# Antibody variants against a streptococcal DUF4258 protein

The starting design was an antibody Fv modelled against a DUF4258 domain-containing protein from Streptococcus. All structures and binding outcomes described here came from computation, not measurement.

Target sequence: MKAVDNVEITGISKHTTERAIERGGTIQTLTDALINPLEVTNTKYDKDGLPSKQYRGAVSTVVVNPDTGNVVSTNPTRRNIRKRHGVYKNETK

Starting design: VH: QVQLVQSGAEVKKPGASVKVSCKASGYTFTDHAMHWVRQAPGQGLEWMGYIFSLLDRTKYNEKFKGKATMTSDTSASTAYMELSSLRSDDTAVYYCARMEELLHAGFLYWGQGTTVTVSS VL: DIVMTQSPSTLSASVGDRVTITCKASQSVDEEFAWYQQKPGKAPKLLISDIDRLVSGVPSRFSGSGSGTEFTLTISSLQPDDFATYFCQQGYDLPFTFGQGTKLEIK

Backbone model:
Amino acid sequence: MKAVDNVEITGISKHTTERAIERGGTIQTLTDALINPLEVTNTKYDKDGLPSKQYRGAVSTVVVNPDTGNVVSTNPTRRNIRKRHGVYKNETK
Amino acid sequence: QVQLVQSGAEVKKPGASVKVSCKASGYTFTDHAMHWVRQAPGQGLEWMGYIFSLLDRTKYNEKFKGKATMTSDTSASTAYMELSSLRSDDTAVYYCARMEELLHAGFLYWGQGTTVTVSS
Amino acid sequence: DIVMTQSPSTLSASVGDRVTITCKASQSVDEEFAWYQQKPGKAPKLLISDIDRLVSGVPSRFSGSGSGTEFTLTISSLQPDDFATYFCQQGYDLPFTFGQGTKLEIK
């Protein structure tokens, strides 16, 4: 699948999915982060030169290596990001 | 409206087993893990594990491995927890519980609880 | 396992009092932290998630604060309905763990 910025996503592992559901996410919130993020970070490089960027969704944040399309991790989207975008959902449906 | 309705209270003798059910409604059952939490009389809460039926995945608190077995029937939107080789210290209220998407910690939805009493 | 330590274990207070309950985690739990209220014979009721996010329908006299390893629940003006047992919970890492509870009693 392709992210909102045309990065080709090669897959989301079972481990990443399990991490999401353990912290209030779903498969849908992971894919929603890639397609409809609140914000997307610039690419950053670690000490070994490995690139990553974050797709910060309303629920889940997905970290991707944009060169490989691998999802390297997921975390709940931090409070300050959610507050900045006004993302609180009333409990319904 | 999300609802979790559990099976009724059980009284068992030591060595028996019990299977507690949790019927879910108001959401797509496979979209969320179902968690199990126990509370012994007068005690705090202990997380026992979860089942995520979409991926046929269970994870257990190590304390309850070998004691608890979590299964589900996706077509019936029902989760099950079986306790084997019951002992008196398995006497507790057992809850099923589910998280909410915009809450990154904590269970918003709880079953009413199933009291399991193990006595001679 | 992440150990959650609540204090105090029992708190006696009067209607109208401001009360504070604390919870310490044995390691950082980031923002994956929640508070519950439980009354006898009832399932726990989630009050606060994400450290300080009030759950819909919970009275505004409840508030949460803290970061990383130390968290507080505050009831600004205690009401009769607030006498219950309170639990903290971390949702950062498996197994999820709860504090031992704080029983809030009428003085």

HC and LC denote the antibody's heavy and light chains, and numbering is sequential along each chain.

HC CDR2 lay along the target helix bearing Thr17, Glu18, Ile21 and Glu22, presenting aromatic, aliphatic and basic side chains. Acidic residues in LC CDR1 and CDR2 faced a basic patch formed by target Arg78, Arg79, Arg82 and Lys83. Between these regions, HC CDR3 reached target Arg23, Gly24, Val59, Pro76 and Arg82.

## Round 1: LC Asp30→Tyr

LC Asp30, in CDR1, formed a salt bridge with target Arg78. With tyrosine there, predicted affinity decreased sharply. The variant could not be placed reliably on the target, but losing a negative charge beside the basic patch was a plausible cause.

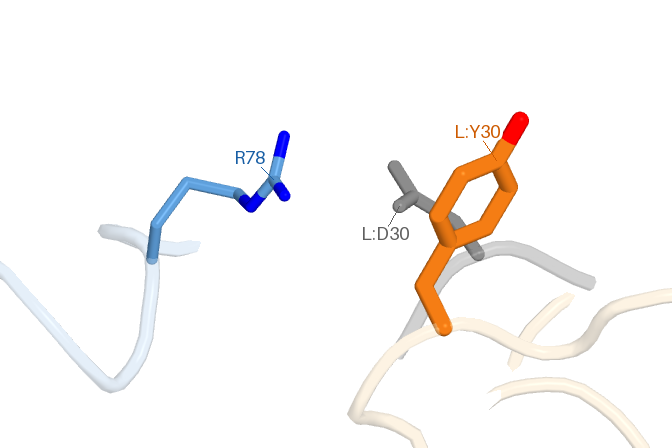
LC Asp30→Tyr, with the old side chain in gray, the new one in orange and target Arg78 in blue. The close-ups each come from a single predicted structure, whose polar contacts are dashed; the description keeps to bonds found in a majority of the models.

## Round 2: LC Ile51→Gln

LC Ile51, in CDR2, rested against target Arg79. Glutamine was predicted to be severely damaging. No dependable binding geometry emerged, though a nonpolar side chain may better suit the aliphatic stretch of that arginine.

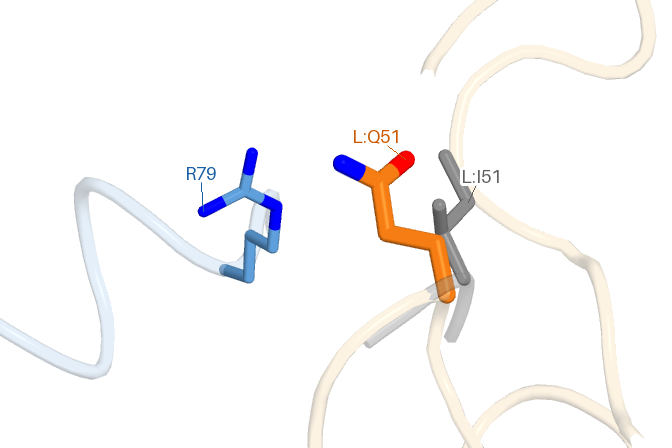
LC Ile51→Gln beside target Arg79.

## Round 3: HC His104→Pro

HC His104, in CDR3, nestled among target Val59, Pro76 and Arg82, hydrogen bonding to Arg82 and the Val59 backbone. Proline was predicted to be tolerated, but offered no clear gain and was not kept. It touched only target Pro76, while HC Glu101 settled against target Thr29 and Val59. Those contacts and a stiffer loop may have offset the lost bonds.

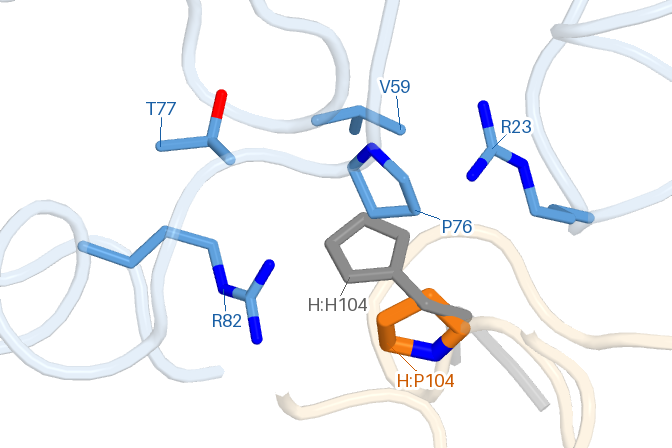
HC His104→Pro among target Val59, Pro76 and Arg82.

## Round 4: HC His104→Gly

Glycine removed the same histidine's ring from between target Val59, Pro76 and Arg82. The modelled interface deteriorated badly, leaving the antibody's position uncertain. Unlike proline, glycine supplies neither packing surface nor backbone restraint, which could explain the difference.

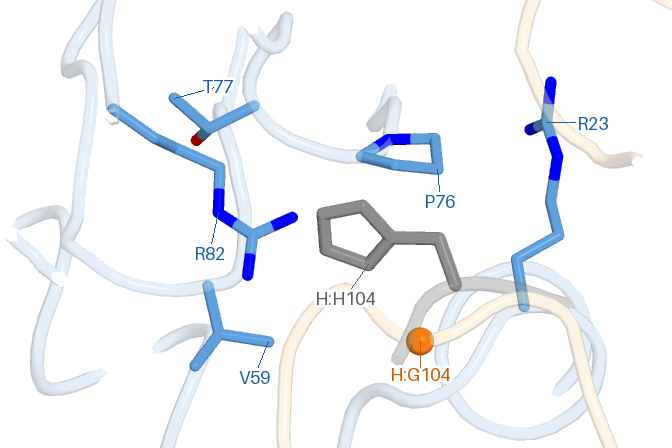
HC His104→Gly, overlaid on the earlier design's pose, with target Val59, Pro76 and Arg82.

## Round 5: HC Tyr50→Ser

HC Tyr50, in CDR2, lay against target Ile21 and Glu22 and hydrogen bonded to the latter. Serine was expected to hurt greatly, and no convincing complex resulted. Although it retains a hydroxyl, serine was probably too short to reach the glutamate or cover the helix.

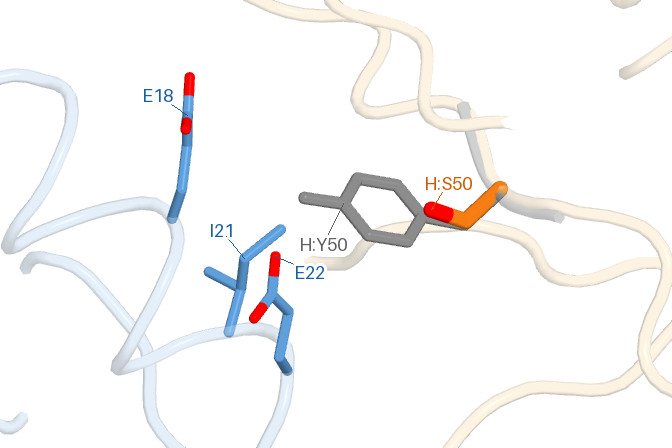
HC Tyr50→Ser, superposed on the earlier design's pose, near target Ile21 and Glu22.

## Round 6: HC Met99→Phe

HC Met99, in CDR3, contacted target Arg23 and Gly24. Phenylalanine brought a large decrease in predicted affinity. The binding mode was unresolved, but a rigid ring may not have fitted where flexible methionine did. The starting design remained the working design.

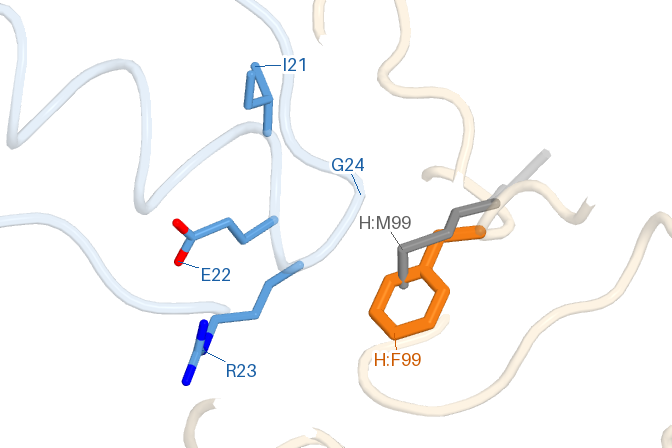
HC Met99→Phe next to target Arg23 and Gly24.

## Round 7: HC Glu101→Pro

HC Glu101, in CDR3, only grazed target Gly24, Thr26, Thr29 and Val59. With proline, predicted affinity increased greatly, and this variant became the working design.

Proline sat against target Val59. LC Tyr92 gained packing and a backbone hydrogen bond with target Arg23, while HC Met99 shifted from target Arg23 to Glu22. Target Arg79 lost its salt bridge to LC Glu31 and its packing with LC Asp52. Proline probably steadied the loop while replacing a little-used charge with nonpolar contact.

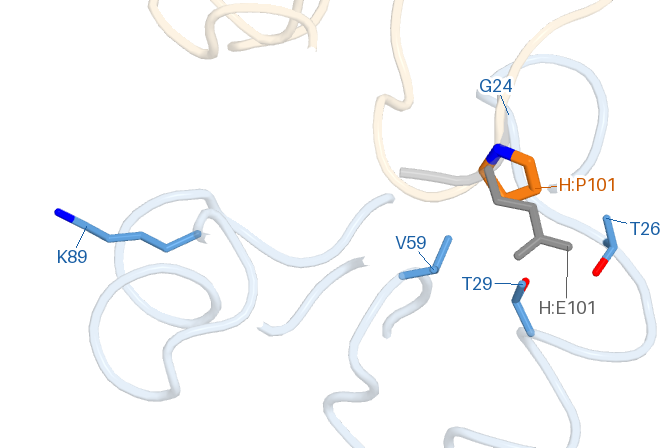
HC Glu101→Pro with target Gly24, Thr26, Thr29 and Val59.

## Round 8: LC Asp52→Trp

LC Asp52, in CDR2, made salt bridges with target Arg79 and Lys83. Tryptophan was predicted to be highly damaging. It leaned on target Arg79 and formed backbone hydrogen bonds with target Thr92, but HC Pro101 and His104 lost their packing against target Val59. The new contacts apparently could not repay the lost charge pairing and the disturbance to HC CDR3.

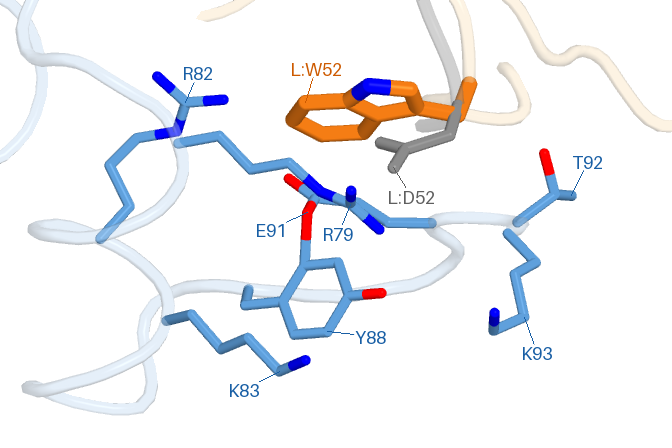
LC Asp52→Trp near target Arg79, Lys83 and Thr92.

## Round 9: HC Tyr50→Asn

In the working design, HC Tyr50 still touched and hydrogen bonded to target Glu22. Predicted affinity decreased steeply with asparagine, and no trustworthy placement was found. As with serine, a small polar group seemed unable to replace the ring's reach and surface.

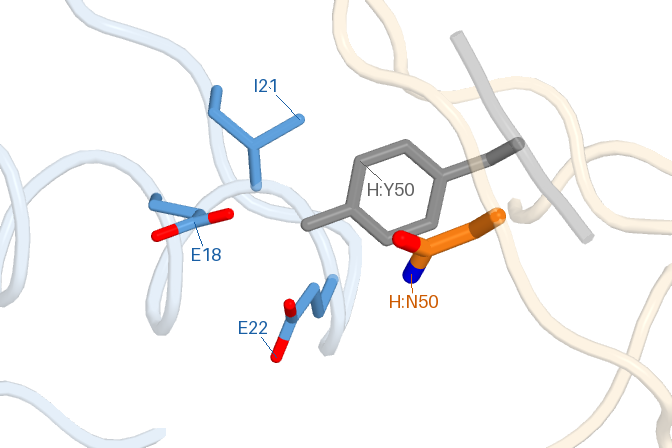
HC Tyr50→Asn facing target Glu18, Ile21 and Glu22.

## Round 10: HC Met99→Ala

HC Met99 now lay against target Glu22 and Gly24. On trimming it to alanine, the modelled interface deteriorated. Alanine kept no consistent contact with the target. Together with the phenylalanine result, this suggested a need for both length and flexibility.

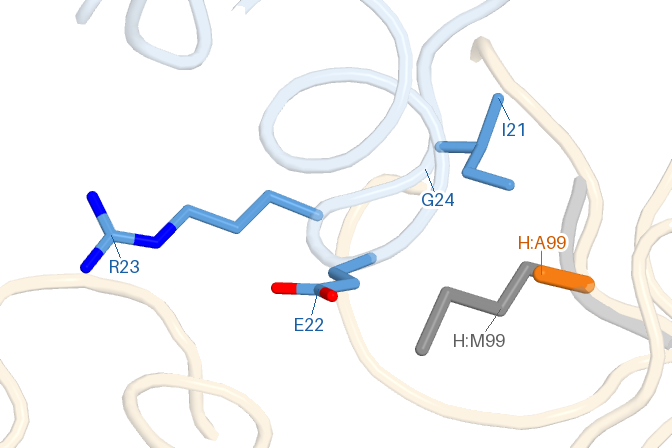
HC Met99→Ala alongside target Glu22, Arg23 and Gly24.

## Round 11: HC Ala33→Met

HC Ala33, in CDR1, made only glancing contact with target Ile21. Methionine was expected to hurt. It reached target Ile21 and Glu22, but HC Met99 lost its hold on target Glu22 and Gly24, and HC Leu55 left target Thr17. The added bulk seemed to displace useful neighbours.

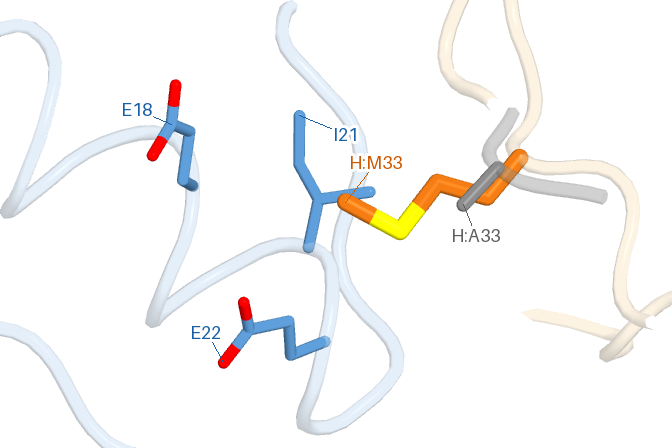
HC Ala33→Met by target Glu18, Ile21 and Glu22.

## Round 12: LC Arg53→Ile

LC Arg53, in CDR2, rested on target Tyr88. Isoleucine left predicted affinity essentially unchanged and was not carried forward. It merely brushed the target. LC Glu31 regained its salt bridge with target Arg79 while HC His104 lost contacts with target Val59 and Arg82, so gains and losses may have cancelled.

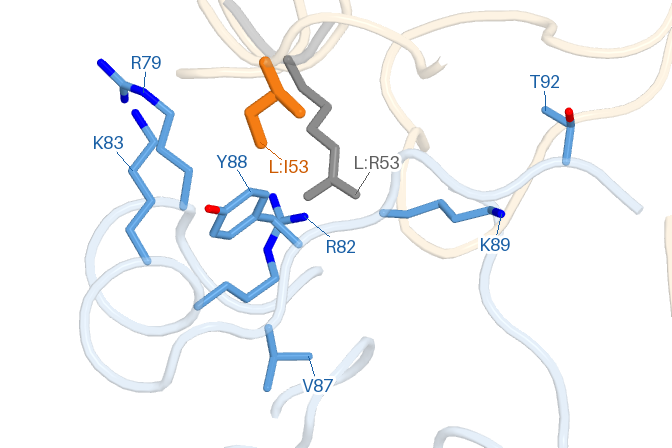
LC Arg53→Ile amid target Arg79, Arg82, Tyr88 and Lys89.

## Round 13: HC His104→Ile

HC His104 retained its hydrogen bonds and packing at the site formed by target Val59, Pro76 and Arg82. With isoleucine, the modelled interface deteriorated markedly. It touched target Pro76 and Arg82 but made no hydrogen bonds. Perhaps it lacked the restraint that let proline compensate, although proline was tried in the starting design.

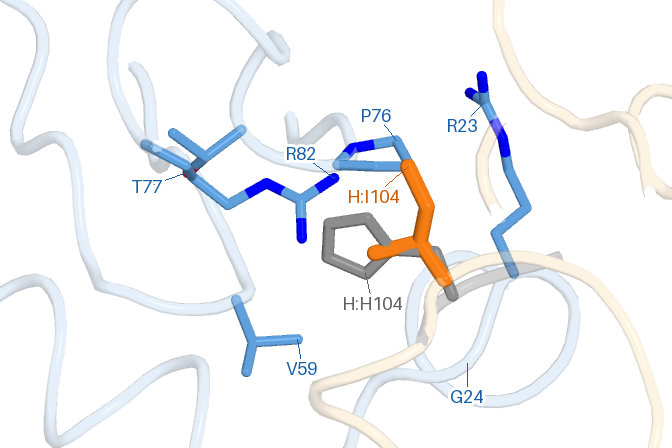
HC His104→Ile with target Val59, Pro76 and Arg82.

## Round 14: LC Glu31→Met

LC Glu31, in CDR1, lay along target Arg78 and Arg79, forming a salt bridge with the former and a hydrogen bond to the latter's backbone. Methionine was predicted to be strongly damaging. It preserved the packing and added target Pro76, so the missing carboxylate interactions were the likely cause.

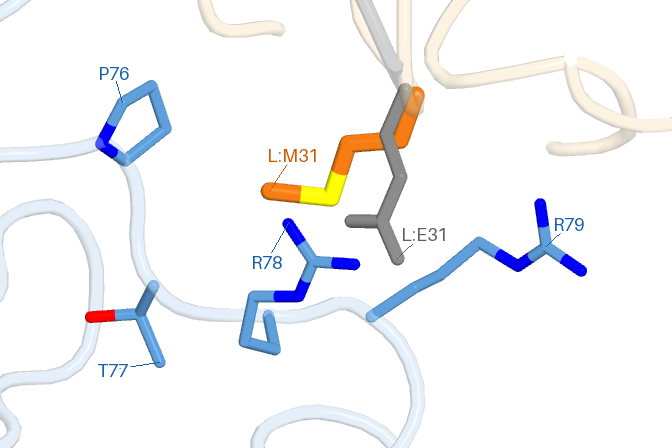
LC Glu31→Met beside target Pro76, Arg78 and Arg79.

## Round 15: LC Ile51→Gln

This edit recurred with HC Pro101 in place and LC Ile51 still against target Arg79. Predicted affinity decreased, though less drastically than before. Glutamine touched the same arginine, so the contacts did not explain the loss; a preference for nonpolar surface remained plausible.

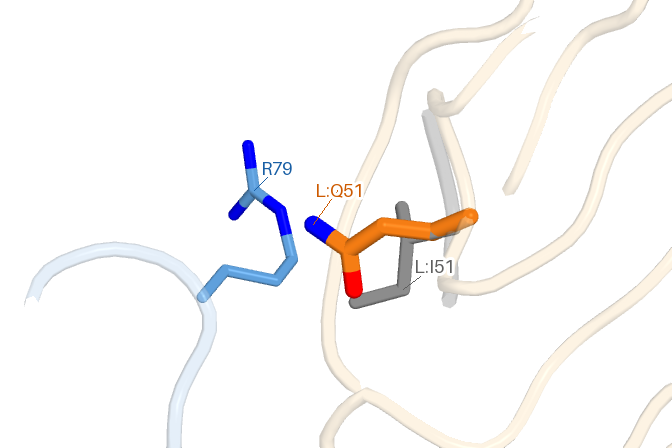
LC Ile51→Gln next to target Arg79.

## Round 16: LC Arg53→Asn

LC Arg53, still lying on target Tyr88, was changed to asparagine. The edit was predicted to be advantageous and joined HC Pro101 in the working design.

Asparagine kept the contact with target Tyr88 and hydrogen bonded to its backbone. HC Ala105 gained a main-chain hydrogen bond with target Arg23, and LC Glu31 recovered its salt bridge with target Arg79, although LC Asp50 and Leu94 lost some packing. Since isoleucine had also removed the positive charge without benefit, asparagine's hydrogen bond was a likelier explanation than charge relief alone.

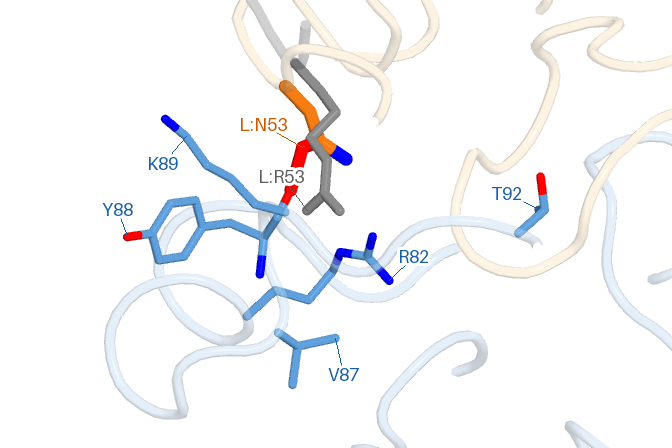
LC Arg53→Asn near target Arg82, Tyr88 and Lys89.

## Round 17: HC Leu102→Ala

HC Leu102, in CDR3, touched target Val59 and hydrogen bonded through its backbone to target Arg82. Alanine was predicted to be tolerated, without enough benefit to be kept. The backbone bond survived and the packing did not, suggesting that the side chain contributed little.

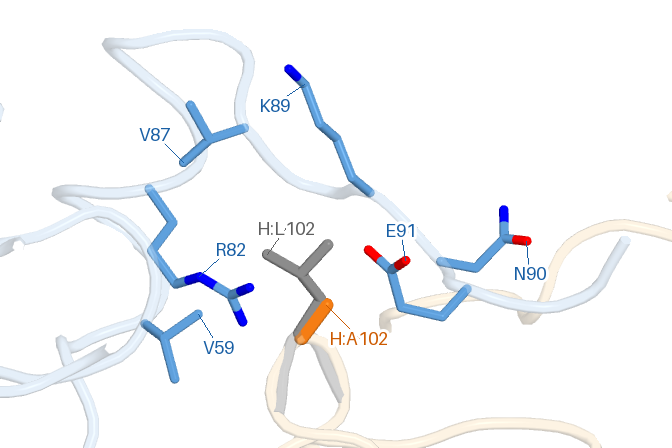
HC Leu102→Ala with target Val59 and Arg82.

## Round 18: HC Ala33→His

Histidine replaced HC Ala33, which only skimmed target Ile21. This was expected to hurt severely, and the complex could not be modelled with confidence. As with methionine, crowding beside the target helix was the probable reason.

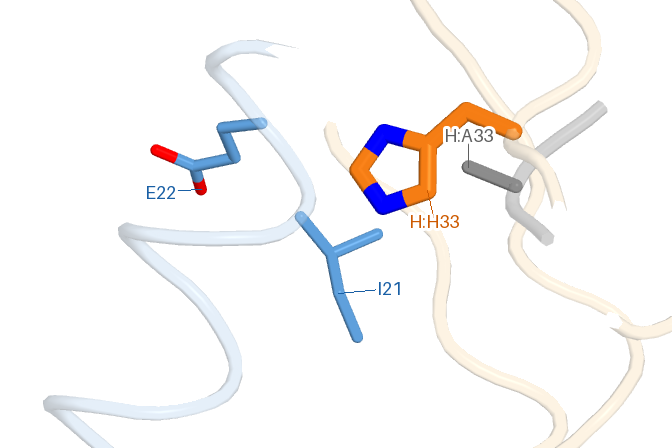
HC Ala33→His facing target Ile21 and Glu22.

## The final design and what the target favors

The best design of the series carried HC Glu101→Pro/LC Arg53→Asn. Its interface was modelled with confidence, and its predicted affinity was far above that of the start.

Final design: VH: QVQLVQSGAEVKKPGASVKVSCKASGYTFTDHAMHWVRQAPGQGLEWMGYIFSLLDRTKYNEKFKGKATMTSDTSASTAYMELSSLRSDDTAVYYCARMEPLLHAGFLYWGQGTTVTVSS VL: DIVMTQSPSTLSASVGDRVTITCKASQSVDEEFAWYQQKPGKAPKLLISDIDNLVSGVPSRFSGSGSGTEFTLTISSLQPDDFATYFCQQGYDLPFTFGQGTKLEIK

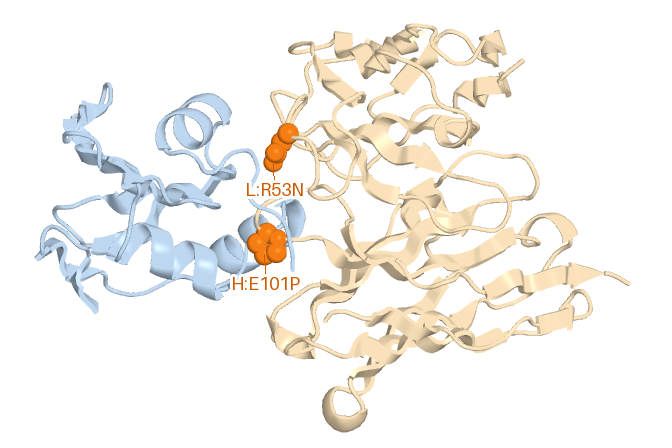
The whole final complex, with the target pale blue, the antibody pale orange and the side chains of HC Pro101 and LC Asn53 as orange spheres.

Opposite target Arg78, Arg79 and Lys83, the predictions favor carboxylates at LC 30, 31 and 52, with nonpolar isoleucine at LC 51. Larger uncharged replacements for those acids are best avoided, even when they add contacts. At LC 53, they favor a short amide that can bond to the backbone of target Tyr88.

Along target Ile21 to Gly24, they favor tyrosine over small polar residues at HC 50, flexible methionine at HC 99, and a small residue at HC 33, where bulk is expected to hurt. Near target Val59, they favor proline at HC 101, while HC 102 accepts leucine or alanine. HC 104 appears best left as a hydrogen-bonding histidine: proline was tolerated in the starting design, but glycine and isoleucine were both predicted to be very damaging.